# Substitutions in a nanobody designed against a RES domain-containing protein

The target was a RES domain-containing protein from Betaproteobacteria.

Target sequence: MSTNRCFLLSPHKRLSAASFQQARRHHGRWHRTGQQACYGFEHPALAMLEREVITNGRCLMPLYLHEARLPDTQSAPLDLRQVRAGQEQAVGGRFFDNPPQLLAVSSSSVCAEGTIYLISPKHPDFEQIKWSCLRTVNHISP

Starting nanobody, numbered sequentially along the chain: QVQLVETGGGLVQPGGSLRLSCTASGFTLSDYFTTWYRQAPGKQRELVAVILPDFGITNYTDSVRGRFTISRDNTKNMVYLQMNSLKPEDTAVYYCNVPGLGSWGQGTQVTVSS

The predicted pose of the binder on its target:
Amino acid sequence: MSTNRCFLLSPHKRLSAASFQQARRHHGRWHRTGQQACYGFEHPALAMLEREVITNGRCLMPLYLHEARLPDTQSAPLDLRQVRAGQEQAVGGRFFDNPPQLLAVSSSSVCAEGTIYLISPKHPDFEQIKWSCLRTVNHISP
Amino acid sequence: QVQLVETGGGLVQPGGSLRLSCTASGFTLSDYFTTWYRQAPGKQRELVAVILPDFGITNYTDSVRGRFTISRDNTKNMVYLQMNSLKPEDTAVYYCNVPGLGSWGQGTQVTVSS
């Protein structure tokens, strides 16, 4: 395994596996409304960029930057980079609901050189992720 | 009734090859992830290979990459595992599975021994 950690932003100062049990109210690139999903980013800067794009610059409340330390696995993450446009929700939806392994990866839609992680809360190994809150991240001022 | 049946296992010498087959009934394989798992005696079941539902994009555990090939024949509703350059460490019962559908089958035994 080439990397054992990823990053994400959350309004919550503390994260655990329980934090991801709530079904998503809105669809995303790889999940449908009503699914449990966790997205991680290879670098804090990517997490911040993706949040800025998603919120169109309108997130005014403080967020917390978290590091997820991923458990050792027997295989590299499932590589979804070649999934065709328009198929992401179908493929990702099956992954999140019935994961063949804990981790999948793809390219960020906002920075193609950046790696995003798809992490299924329904995989038994999700409970082994170690969460650390690194710092507060405020809205970026003009 | 959803069912997956594995065939093609056997005894082979190190360096040899085998082709496993997985026959699906009751559903269309190309709509789902299809996986090969294996379980050696006294060990947990481990992922070997995955073929995605879309255009057959594949992934492999590191220990078999370059030696094993998963493939799908949509007209026969079958998935295959071509195993080349077999090693004693590949000895296990091999299972095909669609995560989220049905129970595990009985598997097919692969034994790599001199």

All structures were predicted, and every binding outcome was inferred from them rather than measured.

## Trial 1: p.Asn59Val

In the binder's CDR2, Asn59 hydrogen-bonded to the backbone of target Pro77 and rested against Leu78. With valine there, the design was predicted to bind far more weakly, and the starting sequence remained the working design. No reliable pose emerged, possibly because a valine side chain cannot form such a bond.

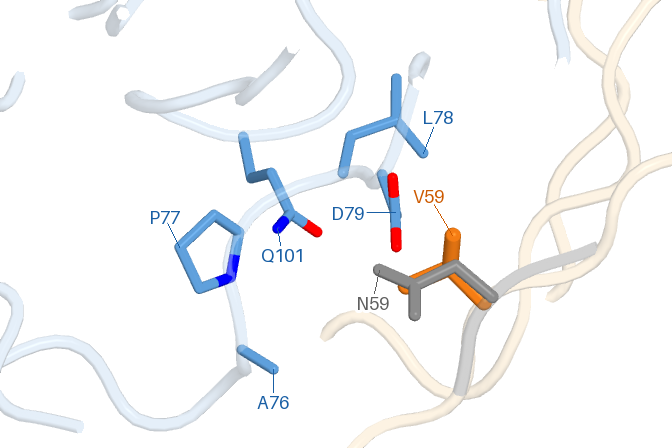
Binder p.Asn59Val near target Pro77, Leu78 and Asp79, with the old side chain gray, the new one orange and target residues blue. In every panel, a dashed line is a polar contact in that particular model; the text counts only contacts that most of the models share.

## Trial 2: p.Asp54Gln and p.Thr58Ala

Binder Asp54 grazed target Val83, Arg84 and Gln87, while Thr58, also in CDR2, had no lasting partner. The double substitution outperformed the working design in silico and replaced it. Neither new residue held a steady contact, and binder Tyr37 lost its hydrogen bond to the backbone of target Pro100, so the contacts did not explain the gain.

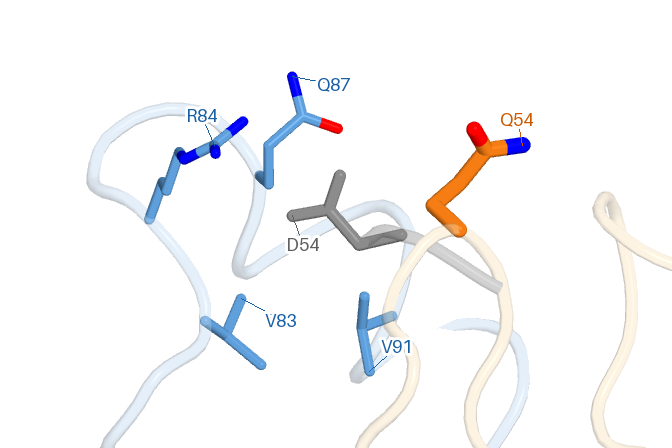
Binder p.Asp54Gln with target Val83, Arg84, Gln87 and Val91.

## Trial 3: p.Leu52Phe

Leu52 in the binder's CDR2 lay against target Leu78 and Leu80. The phenylalanine variant was predicted to bind more tightly and was carried forward. Its ring reached Val91 on a target helix, while binder Ile57 left target Gln82 for the two leucines. The larger side chain probably helped CDR2 cover this hydrophobic patch more fully.

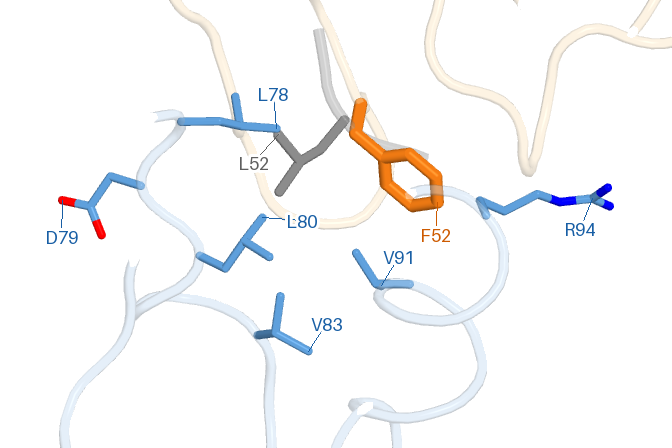
Binder p.Leu52Phe among target Leu78, Leu80, Val83 and Val91.

## Trial 4: p.Tyr32Lys

Lysine replaced the binder's CDR1 residue Tyr32, which leaned on target Arg94. By the model, this variant was far less likely to bind, and it was dropped. It could not be placed with confidence. An aromatic ring can lie favorably along an arginine, whereas lysine may have brought two positive charges together.

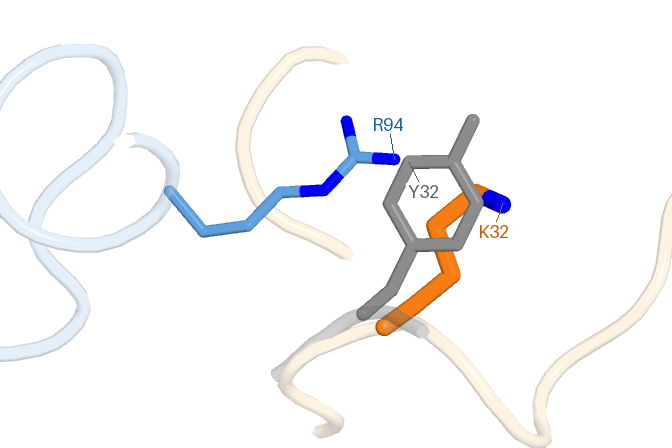
Binder p.Tyr32Lys beside target Arg94, with the variant overlaid on the earlier pose.

## Trial 5: p.Gly56Trp

Binder Gly56, in CDR2, only brushed target Gln82. Tryptophan here underperformed badly in silico and was not kept. The indole found no stable partner. Although other contacts formed, binder Phe55 lost target Val83 and Arg84, and binder Ile57 lost target Leu78. The bulk may have disturbed the loop while contributing little itself.

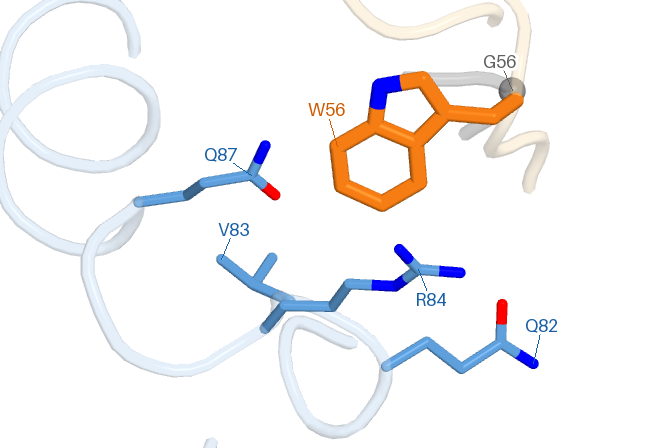
Binder p.Gly56Trp near target Gln82, Val83 and Arg84, with the old binder overlaid on the new pose.

## Trial 6: p.Val50Leu and p.Gly56Ala

Two CDR2 residues were enlarged: Val50, which touched target Pro100, and Gly56, at the edge of target Gln82. Predicted binding was far weaker, so the working design stood. The model settled on no dependable arrangement. Crowding or altered loop geometry was plausible, but neither substitution could be blamed separately.

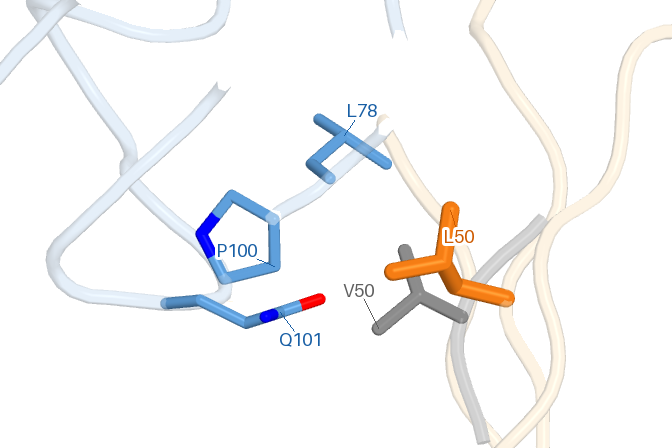
Binder p.Val50Leu with target Leu78, Pro100 and Gln101.

## Trial 7: p.Tyr32Phe and p.Gly56Asn

Binder Tyr32, against target Arg94, lost its hydroxyl, and binder Gly56, skimming target Gln82, gained an amide side chain. The variant performed about the same in silico and was not adopted.

Phe32 retained the arginine contact, and Asn56 had no steady partner. Binder Thr35 and Phe52 gained target Pro100 and Arg94, respectively, while binder Phe55 lost target Val83 and Arg84. Unless the two effects cancelled, the hydroxyl was dispensable and position 56 did not strictly require glycine.

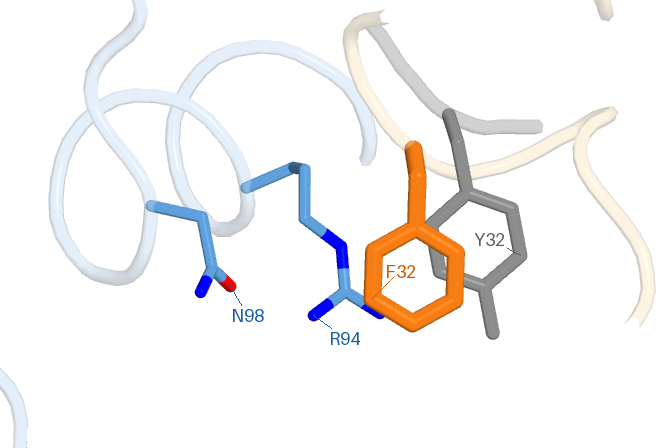
Binder p.Tyr32Phe beside target Arg94 and Asn98.

## Trial 8: p.Phe55Leu

The ring of binder Phe55, in CDR2, spanned target Val83, Arg84, Gln87 and Val91. Leucine made binding far less likely, by the model, and was rejected. It made only glancing contact with Val83, Gln87 and Val91, and binder Ile57 came away from target Leu78. This particular side chain seemed to loosen the packing with no compensation elsewhere.

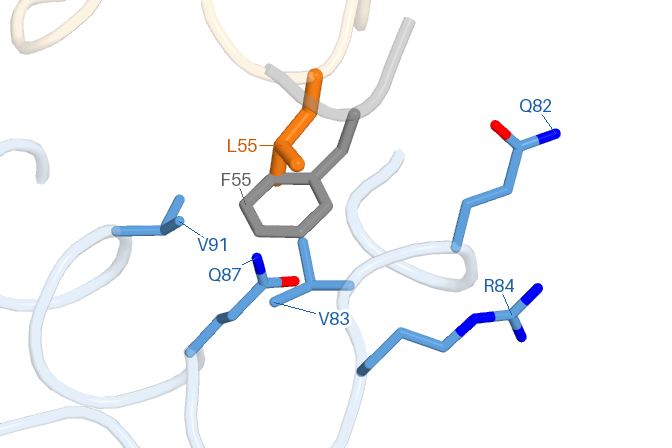
Binder p.Phe55Leu with target Val83, Arg84, Gln87 and Val91.

## Trial 9: p.Phe33Gln and p.Phe55Thr

The binder's CDR1 residue Phe33 sat among target Leu78, Val91, Arg94, Phe95 and Pro100, while binder Phe55 covered target Val83, Arg84, Gln87 and Val91. With polar residues replacing both rings, the design was predicted to bind far more weakly and was discarded. No credible pose remained. Loss of nonpolar burial was a likely cause, although each substitution's share was unknown.

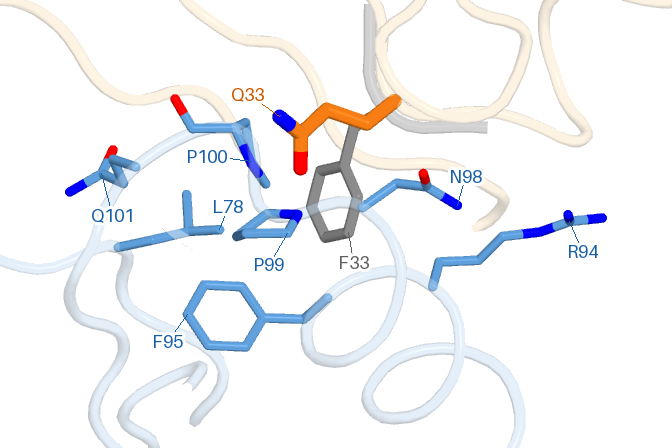
Binder p.Phe33Gln among target Leu78, Arg94, Phe95 and Pro100, overlaid on the earlier pose.

## Trial 10: p.Asp31His

Asp31, in the binder's CDR1, used its backbone to hydrogen-bond to target Arg94. The histidine variant greatly underperformed in silico and was set aside. Its placement was uncertain. Histidine offers the same backbone, so the loss may have reflected the ring's bulk or the removal of a negative charge near the arginine.

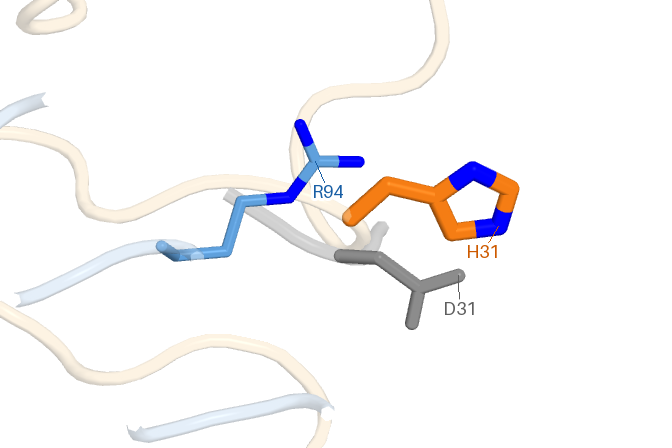
Binder p.Asp31His beside target Arg94, overlaid on the earlier pose.

## Trial 11: p.Phe52Tyr and p.Gln54Leu

Binder Phe52 pressed on target Val91, and binder Gln54 just reached target Gln87. Changing both left the design far less likely to bind, by the model, and neither substitution was kept.

In a shifted pose, Tyr52 met target Leu78, Asp79, Leu80 and Val83 and hydrogen-bonded to the Asp79 backbone, while Leu54 settled against Gln87. Further contacts formed, but binder Phe55 lost target Val83 and Val91, and binder Ile57 lost target Leu78. The new contacts apparently did not make up for the lost hydrophobic packing.

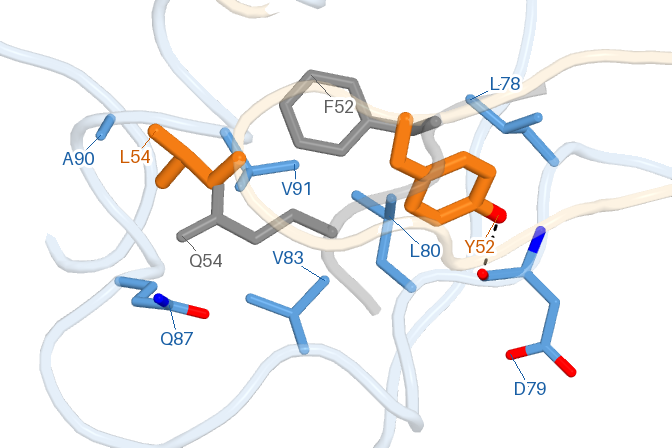
Binder p.Phe52Tyr and p.Gln54Leu with target Leu78, Asp79, Leu80, Val83, Gln87 and Val91.

## Trial 12: p.Phe33Leu

Binder Phe33, surrounded by target Leu78, Val91, Arg94, Phe95 and Pro100, became leucine. Much weaker binding was predicted, and phenylalanine stayed. The nanobody adopted a different pose, with Leu33 against target Pro11 and its backbone hydrogen-bonded to target His12. This relocation suggested that hydrophobicity alone could not hold position 33 in its original pocket.

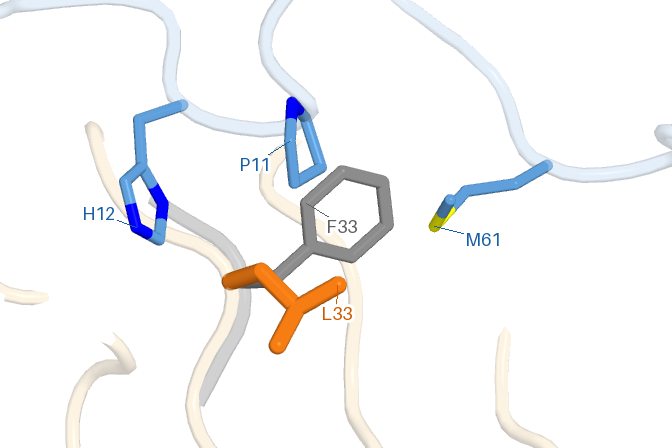
Binder p.Phe33Leu near target Pro11, His12 and Met61, with the old binder overlaid on the new pose.

## Trial 13: p.Pro53Val

Pro53, in the binder's CDR2, made no persistent contact with the target. The valine variant underperformed in silico and was dropped. Valine also lacked a partner. Binder Phe52 gained target Arg94, but binder Phe55 lost target Val83 and Arg84, and binder Ile57 lost target Leu78. Proline's rigidity may have helped to position its neighbors.

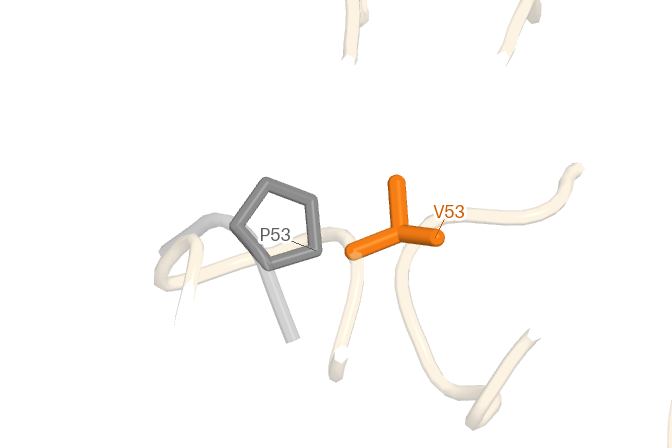
Binder p.Pro53Val, with no target residue near enough to be drawn.

## Trial 14: p.Phe55Val

Valine replaced binder Phe55, which lay across target Val83, Arg84, Gln87 and Val91. The variant was predicted to bind more tightly and became the working design.

Val55 retained only Gln87, and the pose shifted. Binder Tyr32 reached target Asn98, framework Gln44 hydrogen-bonded to target Gln74, and framework Leu47 met target Gln101. In exchange, binder Val50 lost target Pro100, and binder Ile57 lost target Leu78 and Leu80. Since leucine had fared poorly here, smaller size alone was no explanation. Valine's compact, beta-branched shape may have allowed the whole nanobody to settle more favorably.

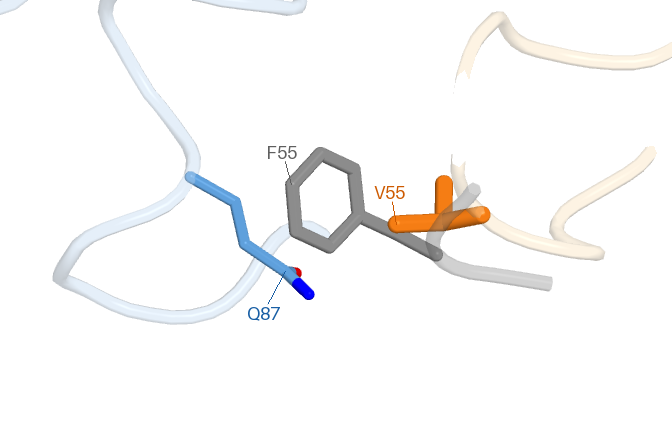
Binder p.Phe55Val beside target Gln87, with the old binder overlaid on the new pose.

## Trial 15: p.Phe33Ile

Binder Phe33 still touched target Leu78, Val91, Arg94, Phe95 and Pro100. With isoleucine, the design was far less likely to bind, by the model, and was rejected. No convincing complex formed. As with leucine, an aliphatic chain probably could not reproduce the ring's broad, flat surface.

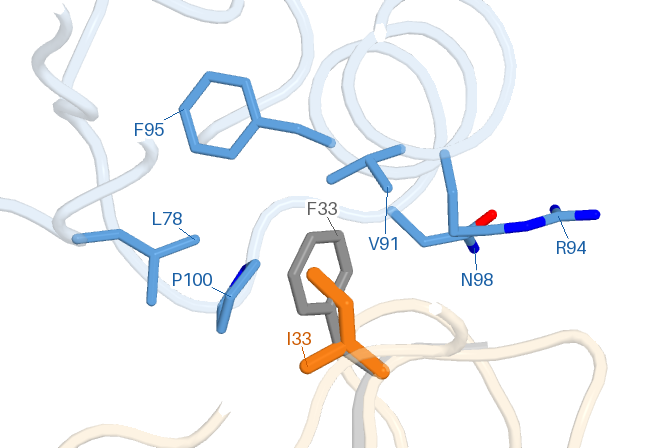
Binder p.Phe33Ile among target Leu78, Val91, Arg94, Phe95 and Pro100, overlaid on the earlier pose.

## Trial 16: p.Tyr32Phe and p.Asn59Asp

Binder Tyr32 rested on target Arg94 and Asn98. Binder Asn59 now touched target Leu78 and Asp79 and hydrogen-bonded to the latter's backbone. Together, the substitutions were predicted to weaken binding and were not retained.

Phe32 kept both partners. Asp59 kept Leu78 and the hydrogen bond but no longer packed against Asp79. Repulsion between the two aspartates was a plausible cause, although p.Asn59Asp was not tested alone.

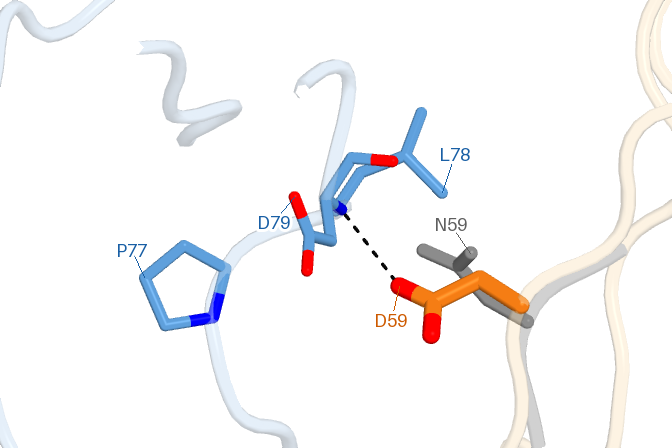
Binder p.Asn59Asp with target Pro77, Leu78 and Asp79.

## Trial 17: p.Asp31Asn and p.Phe33Val

The backbone of binder Asp31 bonded to target Arg94, and binder Phe33 filled the adjoining pocket. The double variant underperformed by a wide margin in silico, leaving the working design unchanged. It yielded no trustworthy pose. Given the earlier results at position 33, losing the ring could have sufficed, so the effect of neutralizing Asp31 remained unresolved.

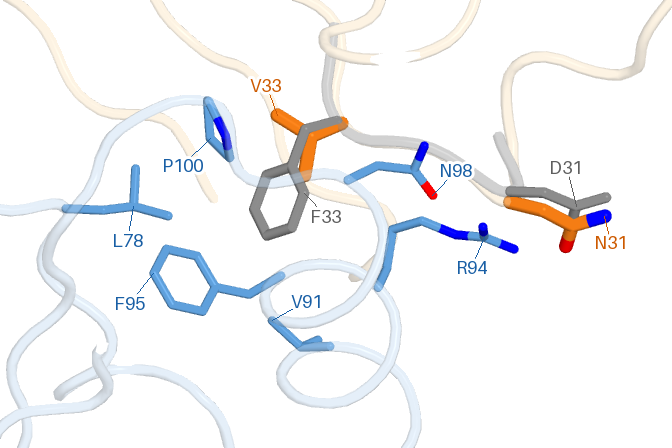
Binder p.Phe33Val and p.Asp31Asn near target Leu78, Arg94, Phe95 and Pro100, overlaid on the earlier pose.

## Trial 18: p.Tyr32Gln and p.Val50Phe

Binder Tyr32 contacted target Arg94 and Asn98, and binder Val50 touched target Leu78. With both replaced, the nanobody was predicted to bind far more weakly, and the pair was discarded. The model could not place it reliably. Removing the ring at position 32, crowding position 50, or both could have been responsible.

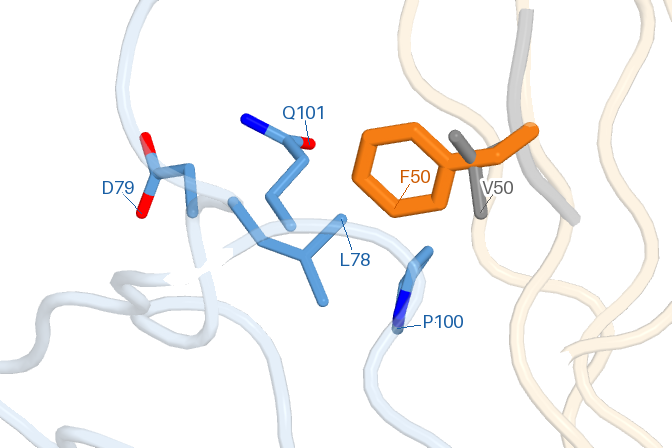
Binder p.Val50Phe near target Leu78, Asp79, Pro100 and Gln101, overlaid on the earlier pose.

## The final design

The best design came from trial 14 and carried p.Leu52Phe, p.Asp54Gln, p.Phe55Val and p.Thr58Ala. It far outperformed the starting nanobody in silico, and its interface was predicted with confidence.

Final sequence: QVQLVETGGGLVQPGGSLRLSCTASGFTLSDYFTTWYRQAPGKQRELVAVIFPQVGIANYTDSVRGRFTISRDNTKNMVYLQMNSLKPEDTAVYYCNVPGLGSWGQGTQVTVSS

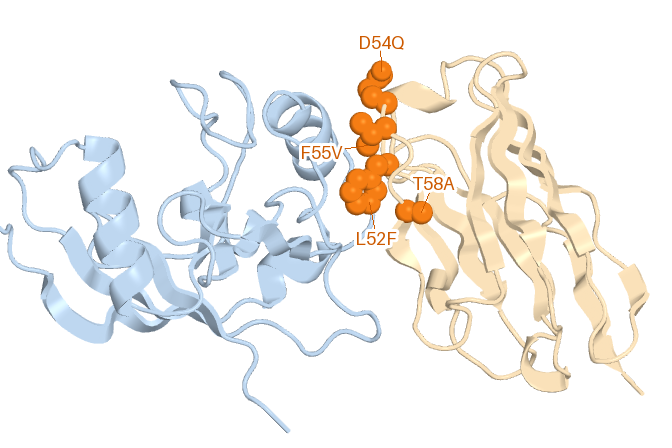
The whole final complex, with the target pale blue, the binder pale orange and side chains that differ from the start as orange spheres.

## What the target wanted from a binder

In CDR1, the predictions favored phenylalanine at position 33, set among target Leu78, Val91, Arg94, Phe95 and Pro100. Even leucine and isoleucine were poor replacements. Beside target Arg94, they favored an aromatic ring over lysine at binder position 32, and aspartate over histidine at 31.

In CDR2, they favored Phe52, which ultimately covered target Leu78, Leu80, Val83 and Val91, followed by a rigid Pro53. At binder position 55, facing target Gln87, valine did better than phenylalanine and leucine much worse. Binder Asn59 supplied a neutral hydrogen-bonding group at the target's backbone, where valine, and possibly a negative charge, were best avoided. Binder Gln54 and Ala58 were supported only as a pair.

The binder's Val50, Ile57, framework Gln44 and Leu47, and CDR3 Pro99 completed the modelled interface. The predictions discouraged tryptophan at binder position 56 and, less certainly, side chains larger than valine at 50. Overall, they favored a close fit to the target's hydrophobic patch, and new contacts did not by themselves signal tighter predicted binding.